The target is a cyclin from the Colletotrichum acutatum species complex, possibly a single domain of the protein. Its binding site combines helices and loops, with an aromatic patch flanked by charged side chains.

Target sequence: MPDMSRFPDGIREMRPDIVRHLQVAHAMLGLLPETLFLSVNIVDRFCCEQSFCGEAYYKLIGCTALWIASKYIEAKGRVPSLKRLMQFIPEGYYRDERFFIRLEMDILTELK

Starting minibinder, 77 residues: MNFEKLREVSEEIKEKNLEKVKEGKIPFAKIFPGVMKEFEEIKKEVEEEEDEELMELFKELRYSVAHTLFEEYEARQ

Co-folded model of the target and the binder:
């Protein structure tokens, strides 16, 4: 387990559910284990600095992280389409593709 | 919490975060979590009313505020 003392209280409680969500998405998309590990690392690093925002938001960040990881690890033909990834975004959240692309850009900027 | 108060607090959240968007110094991925956190606090109050129509208004306002902030952010890029 990463050092959970550095995470906001809400994300500590939700992380197991977020990781489980990522595991399901990863399995259904047929991606390499390295892609899952990297996506979890991205979520941990990005969410360490965020206020708690609810499970749905963290799942959204998780799906975005999985897309980032797949582009880094997977061969080009194996990278899931944005439309496929958006199927794992919780109902009721903003689902504009531009929003998803914006999140990816901002996550990469923050982590790099 | 009632319909009028919910509209009022939702507008306050929008205006407050529009100021952050207009400053242009913070990426949207860092603004959005704060907006959702504020709405999560309000959600608890709405849930206490056990009013389905109030909950539906909450969801509409949350989405509308997020949409407004996103469009303003993108317009400034």
């Amino acid at each position: 387990m990463p050092d959970m003392s550095r995470f906001p209280d809400g994300i500590r409680e939700m992380r197991p559910d977020i990781v489980r969500h990522l595991q399901v998405a990863h399995a259904m998309l047929g991606l390499l284990p390295e892609t899952l590990f990297l996506s979890v690392n991205i979520v941990d690093r990005f969410c360490c600095e965020q206020s708690f925002c609810g499970e749905a938001y963290y799942k959204l960040i998780g799906c975005t992280a999985l897309w980032i990881a797949s582009k880094y690890i997977e061969a080009k033909g194996r990278v899931p389409s944005l439309k496929r990834l958006m199927q794992f975004i919780p109902e009721g959240y903003y689902r504009d593709e531009r929003f998803f692309i914006r999140l990816e850009m901002d996550i990469l900027t923050e982590l790099k | 919490m009632n319909f009028e108060k919910l509209r009022e607090v939702s507008e306050e959240i929008k205006e407050k975060n529009l100021e952050k968007v207009k400053e242009g110094k913070i990426p949207f991925a860092k603004i959005f979590p704060g907006v959702m956190k504020e709405f999560e606090e309000i959600k608890k109050e709405v849930e206490e009313e056990e009013d389905e129509e109030l909950m539906e208004l909450f969801k509409e306002l949350r989405y509308s505020v997020a949409h407004t902030l996103f469009e303003e952010y993108e317009a400034r890029q």

All structures and effects on binding here are computed, not measured. Substitutions are always in the binder. Each mutant is compared with the parent sequence, the best design so far, and its substitutions are kept only if it becomes the new parent.

Problem: Choose one label for the predicted effect of Pro33Leu + Gln77Trp: beneficial, detrimental, or neutral.

Solution: Detrimental. Pro33, in binder helix 2, rests on target Cys53 and Tyr57, while terminal Gln77 grazes target Arg102. With both enlarged, the mutant cannot be placed reliably, and either could be responsible.

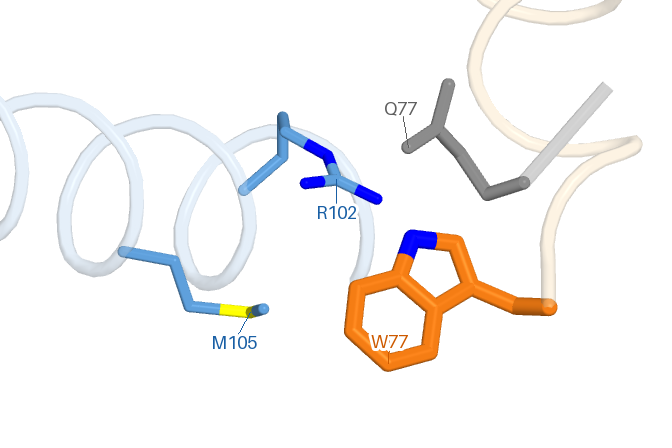
Gln77Trp, overlaid on the earlier pose near target Arg102 and Met105, with the old side chain gray, the new orange and target residues blue. These views use one predicted model apiece and draw its polar contacts as dashes; the text follows the consensus of the predictions, so the two can differ.

Problem: Please excuse the basic question, but what does Glu71Lys do to predicted affinity?

Solution: Reduces it. Glu71, in helix 3, forms a salt bridge with target Arg98, though it also lies near target Asp96. Lysine leaves no dependable pose, suggesting that attraction to the arginine outweighs repulsion from the aspartate.

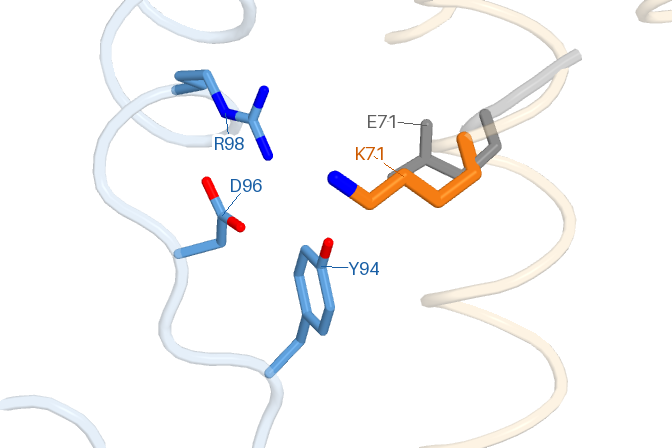
Glu71Lys with target Tyr94, Asp96 and Arg98.

Problem: Is predicted binding lost with Met36Val + Glu74Trp?

Solution: Yes, it declines. Met36 in helix 2 lies against target Tyr93, and Glu74 in helix 3 pairs with target Arg102. Valine has less reach and tryptophan has no charge, either of which might explain why the pose becomes uncertain.

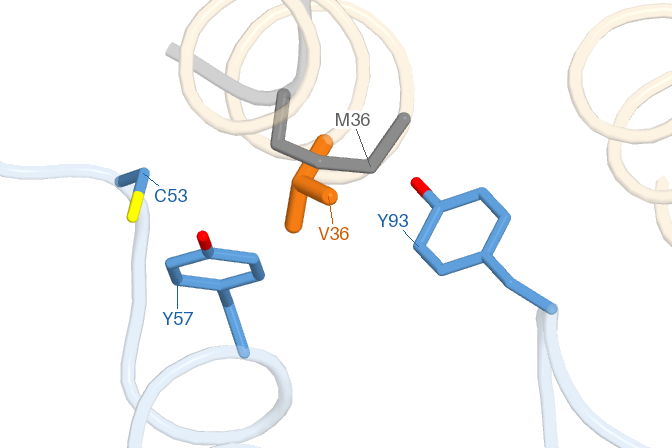
Met36Val with target Cys53, Tyr57 and Tyr93.

Problem: Is Pro33Gly predicted to be beneficial, detrimental, or neutral?

Solution: Strongly beneficial, and this becomes the parent sequence. Glycine only brushes target Cys53 and Tyr57, but its neighbours gain: Phe32 reaches target Leu60, Met36 meets target Tyr57, and Lys37 hydrogen-bonds to target Ser51. Removing the proline ring probably lets helix 2 settle closer, although His67 and Phe70 stop packing on target Tyr94.

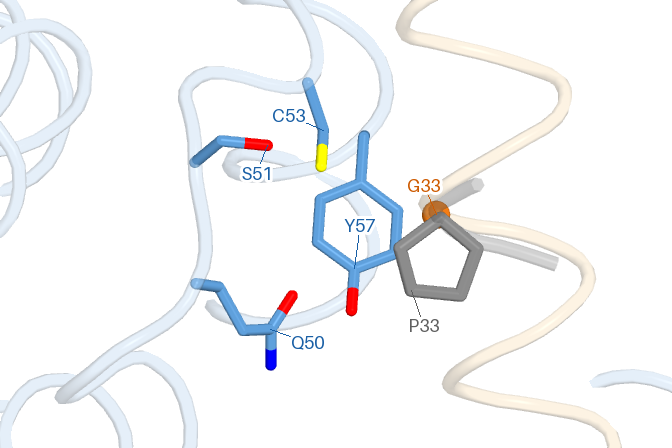
Pro33Gly with target Ser51, Cys53 and Tyr57.

Problem: What does Phe32Tyr + Ala66Glu + Glu74Ile do to predicted affinity?

Solution: Reduces it sharply, leaving no credible pose. Phe32 sits among target Tyr57, Leu60, Tyr93, Tyr94 and Phe99, where a hydroxyl may be costly to bury. The mutant also puts charge at helix 3 position 66, beside target Tyr94, and removes the salt bridge to target Arg102, so the causes cannot be separated.

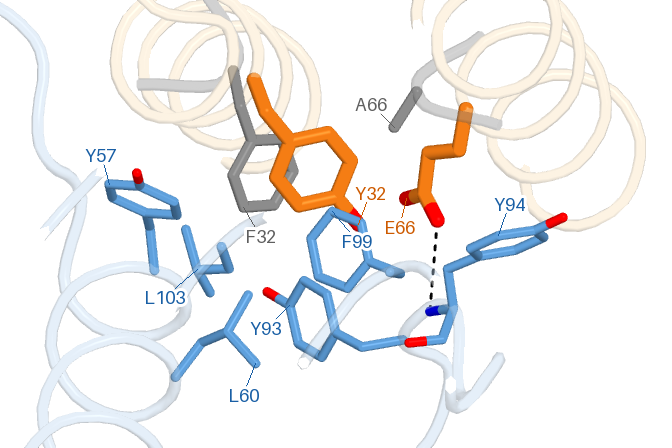
Phe32Tyr and Ala66Glu with target Tyr57, Leu60, Tyr93, Tyr94 and Phe99.

Problem: Is predicted binding lost with Met36Arg + Glu71Thr?

Solution: Yes, it falls steeply, and the binder finds no clear placement. Arginine brings charge where methionine nestles against target Tyr57 and Tyr93, while threonine cannot keep the salt bridge to target Arg98. Both plausibly hurt.

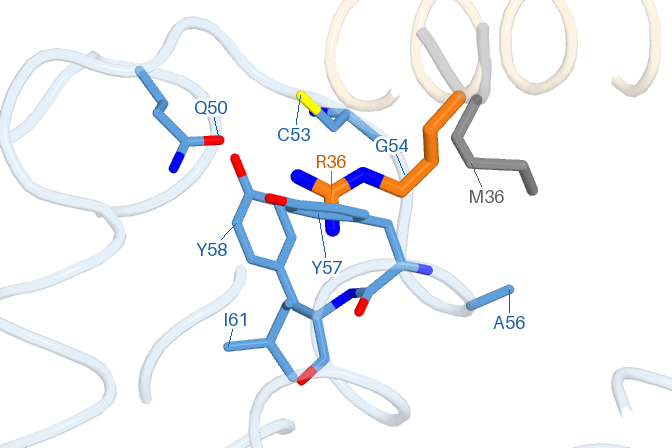
Met36Arg, overlaid on the earlier pose near target Cys53, Ala56 and Tyr57.

Problem: Which label fits the prediction for Phe28Leu + Phe70Tyr + Tyr73Leu: beneficial, detrimental, or neutral?

Solution: Strongly detrimental. Leu28, in helix 2, keeps phenylalanine's contacts with target Phe99 and Arg102. In helix 3, however, Tyr70 trades target Arg102 for Tyr94, and Leu73 scarcely reaches that arginine. Aromatic cover for it may matter, but Phe32 also loses target Leu60 and Lys37 its hydrogen bond.

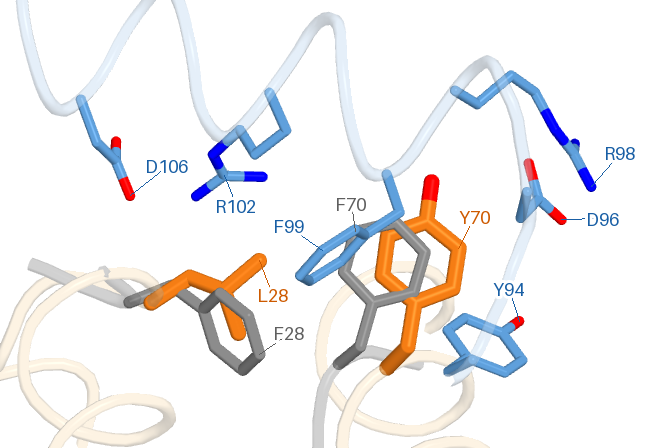
Phe70Tyr and Phe28Leu with target Tyr94, Arg98, Phe99 and Arg102.

Problem: A basic question: what does Lys37Leu do to predicted affinity?

Solution: Reduces it. Lys37 touches target Cys53 and hydrogen-bonds to Ser51 in the same loop. Leucine keeps only the cysteine contact, so this position appears to need a long side chain with a polar tip.

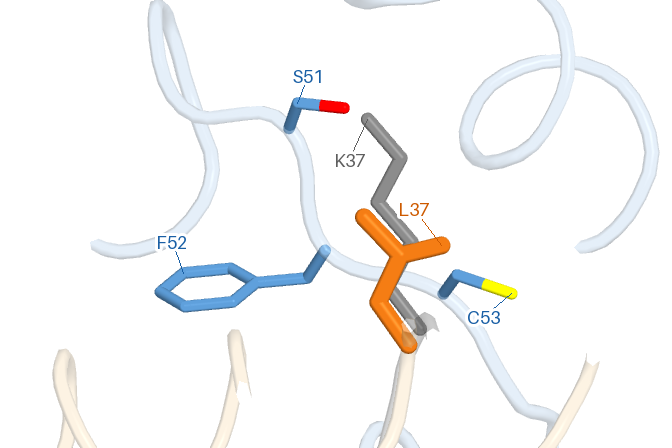
Lys37Leu with target Ser51, Phe52 and Cys53.

Problem: Is predicted binding lost with Glu40Asp?

Solution: Yes, it declines. Glu40, in helix 2, lies against target Gly54. Aspartate keeps the charge but only skims target Cys53 and Gly54, and Lys37 loses target Ser51. In this parent, the shorter side chain seems to loosen the hold on the loop.

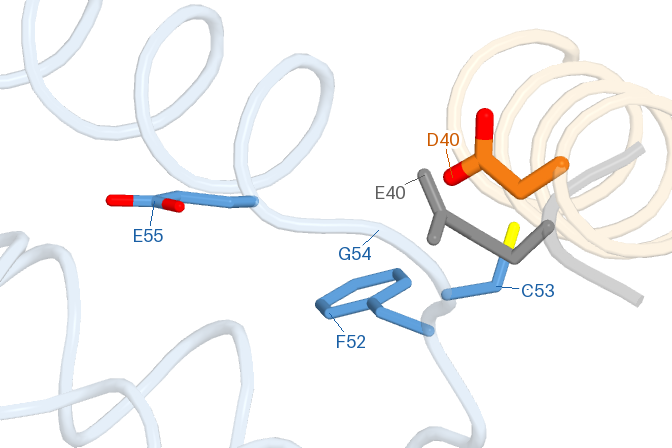
Glu40Asp with target Cys53, Gly54 and Glu55.

Problem: Choose a label for the predicted effect of Ala29Tyr: beneficial, detrimental, or neutral.

Solution: Detrimental. Ala29, in helix 2, touches target Phe46 and Asp106, and its backbone bonds to target Tyr57 and Asp106. Tyrosine keeps these, adds target Glu110 and hydrogen-bonds to target Gln50. Yet Pro27 and Phe28 lose their contacts with target Asp106, and Met36 leaves target Tyr57. The large ring probably displaces its neighbours.

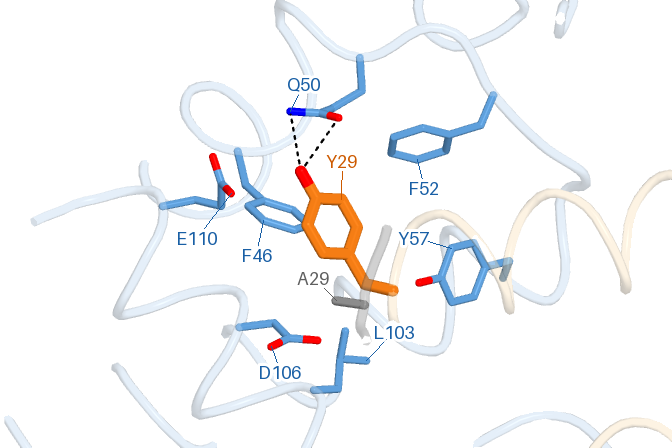
Ala29Tyr with target Phe46, Gln50, Tyr57, Asp106 and Glu110.

Problem: What happens to predicted affinity with Phe32Met + Gly33Asp + Lys37Glu?

Solution: It drops sharply, and no trustworthy pose remains. Helix 2 loses its ring in the aromatic patch, gains a charged group near target Tyr57, and reverses its charge beside target Ser51. Any of these could contribute.

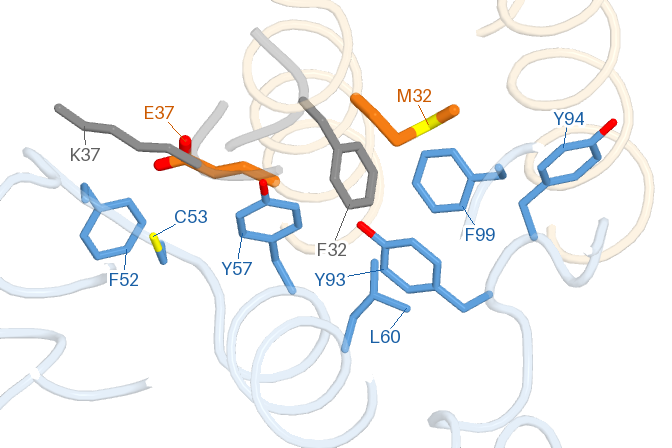
Phe32Met and Lys37Glu with target Cys53, Tyr57, Leu60 and Phe99.

Problem: Is predicted binding lost with Ala66Leu?

Solution: Yes, it declines. Alanine grazes target Tyr94, whereas leucine makes no lasting contact. His67 and Phe70 gain contacts with that tyrosine while Glu40 leaves target Gly54, an exchange that does not clearly explain the result.

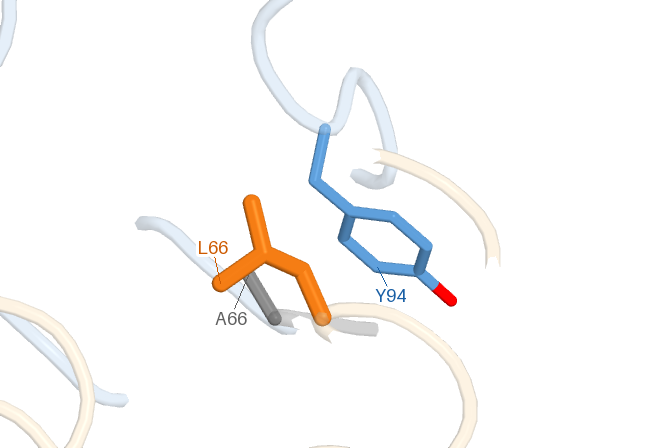
Ala66Leu with target Tyr94.

Problem: Is Met36Tyr + Tyr73Phe expected to be beneficial, detrimental, or neutral?

Solution: Detrimental. Tyr36 keeps methionine's partners, adds target Leu60 and hydrogen-bonds to the backbone of target Tyr94. Phe73 still covers target Arg102. Despite further gains by Phe28 and His67, Phe32 loses target Leu60, Pro27 leaves target Asp106, and Lys37 loses its hydrogen bond. The new ring may compete with Phe32 for room.

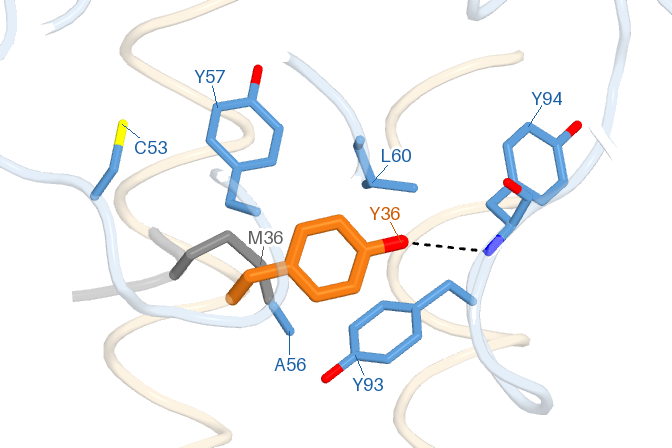
Met36Tyr with target Tyr57, Leu60, Tyr93 and Tyr94.

Problem: Please excuse the simple question, but what does Pro27Asn + Lys30Val do to predicted affinity?

Solution: Raises it, giving a new parent sequence. Pro27, in the loop before helix 2, merely rests on target Asp106. Asparagine adds hydrogen bonds to that residue's backbone and to target Glu110. Position 30 exchanges target Phe46 for Glu110. A hydrogen-bond donor should suit this acidic edge, though neither substitution is tested alone.

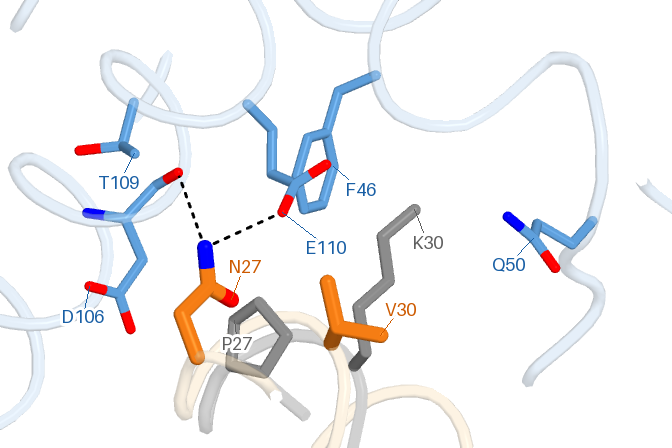
Pro27Asn and Lys30Val with target Phe46, Asp106 and Glu110.

Problem: Is predicted binding lost with Lys16Glu + Glu40Asp + Ala66Val?

Solution: Yes, it declines. Position 16, in helix 1, has no stable target contact before or after. Asp40 now hydrogen-bonds to the backbone of target Gly54, but Lys37 loses target Cys53. Val66 meets target Phe99, giving up alanine's packing and backbone bond with target Tyr94. No single cause stands out.

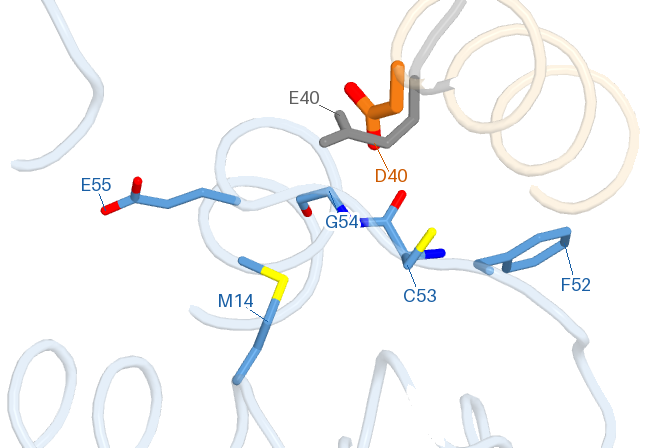
Glu40Asp with target Cys53, Gly54 and Glu55.

Problem: Choose one label for the predicted effect of Phe32Val + Gln77Ile: beneficial, detrimental, or neutral.

Solution: Strongly detrimental. Val32 retains target Tyr57 and Phe99 but cannot reach target Leu60, and Val30 and Glu40 lose contacts too. Position 77 hardly touches target Arg102 either way, so an underfilled aromatic patch is the likelier cause.

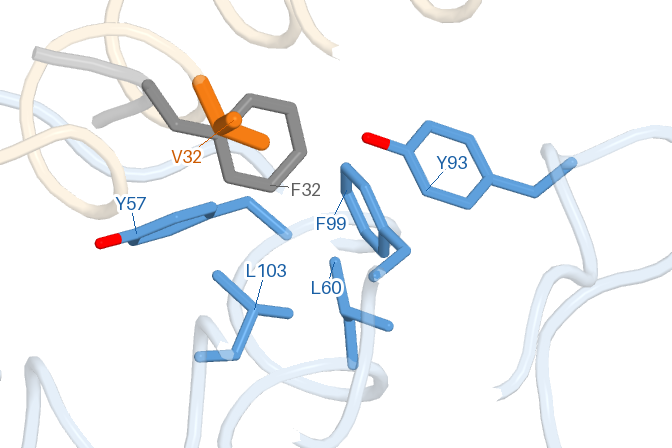
Phe32Val with target Tyr57, Leu60 and Phe99.

Problem: What does Ala29Ser + Glu40Asp + Ala66Val do to predicted affinity?

Solution: Raises it, and all three are kept. Where alanine contacts target Asp106, serine hydrogen-bonds to target Tyr57 and Asp106 and packs by target Phe52. Asp40 moves from target Gly54 to bond with the backbone of Glu55 and Ala56, despite the nearby negative charge. Val66 stays against target Tyr94, while Asn27 gives up its bond to target Glu110. Since the same substitutions at 40 and 66 fare worse alongside Lys16Glu, serine probably helps, but that comparison does not isolate it.

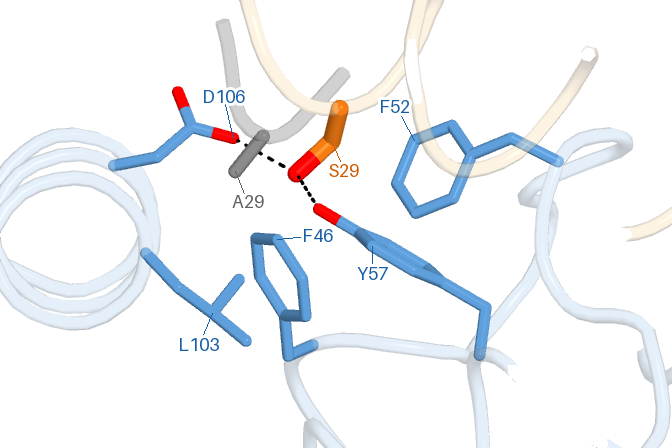
Ala29Ser with target Phe52, Tyr57 and Asp106.

This mutant is the best design overall, with a confidently modelled interface and far better predicted binding than the start. It carries Pro27Asn + Ala29Ser + Lys30Val + Pro33Gly + Glu40Asp + Ala66Val.

Final sequence: MNFEKLREVSEEIKEKNLEKVKEGKINFSVIFGGVMKEFDEIKKEVEEEEDEELMELFKELRYSVVHTLFEEYEARQ

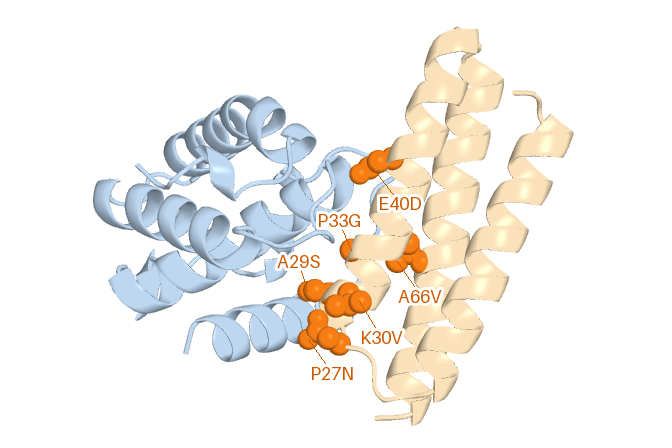
The final complex, with the target pale blue, the binder pale orange and side chains differing from the start as orange spheres.

What does this target want? The predictions favor phenylalanines at binder positions 28, 32 and 70 around target Phe99, and flexible Met36 against target Tyr57 and Leu60. Tyr63, Val66 and His67 cover target Tyr94. Helix 2 does best with little bulk at 29 and 33, and glycine at 33 gives the clearest individual gain.

Around this core, the predictions favor polar partners: Asn27 and Ser29 for target Asp106, Lys37 for target Ser51, and Glu71 and Glu74 for target Arg98 and Arg102. Asp40 appears acceptable only in the right company. They disfavor a large ring at 29, leucine at 37 or 66, and charge reversal at 71. Replacing Phe32 or Met36 also looks risky, though both are changed only in combinations. Above all, avoid bulk that adds contacts of its own at the expense of its neighbours'.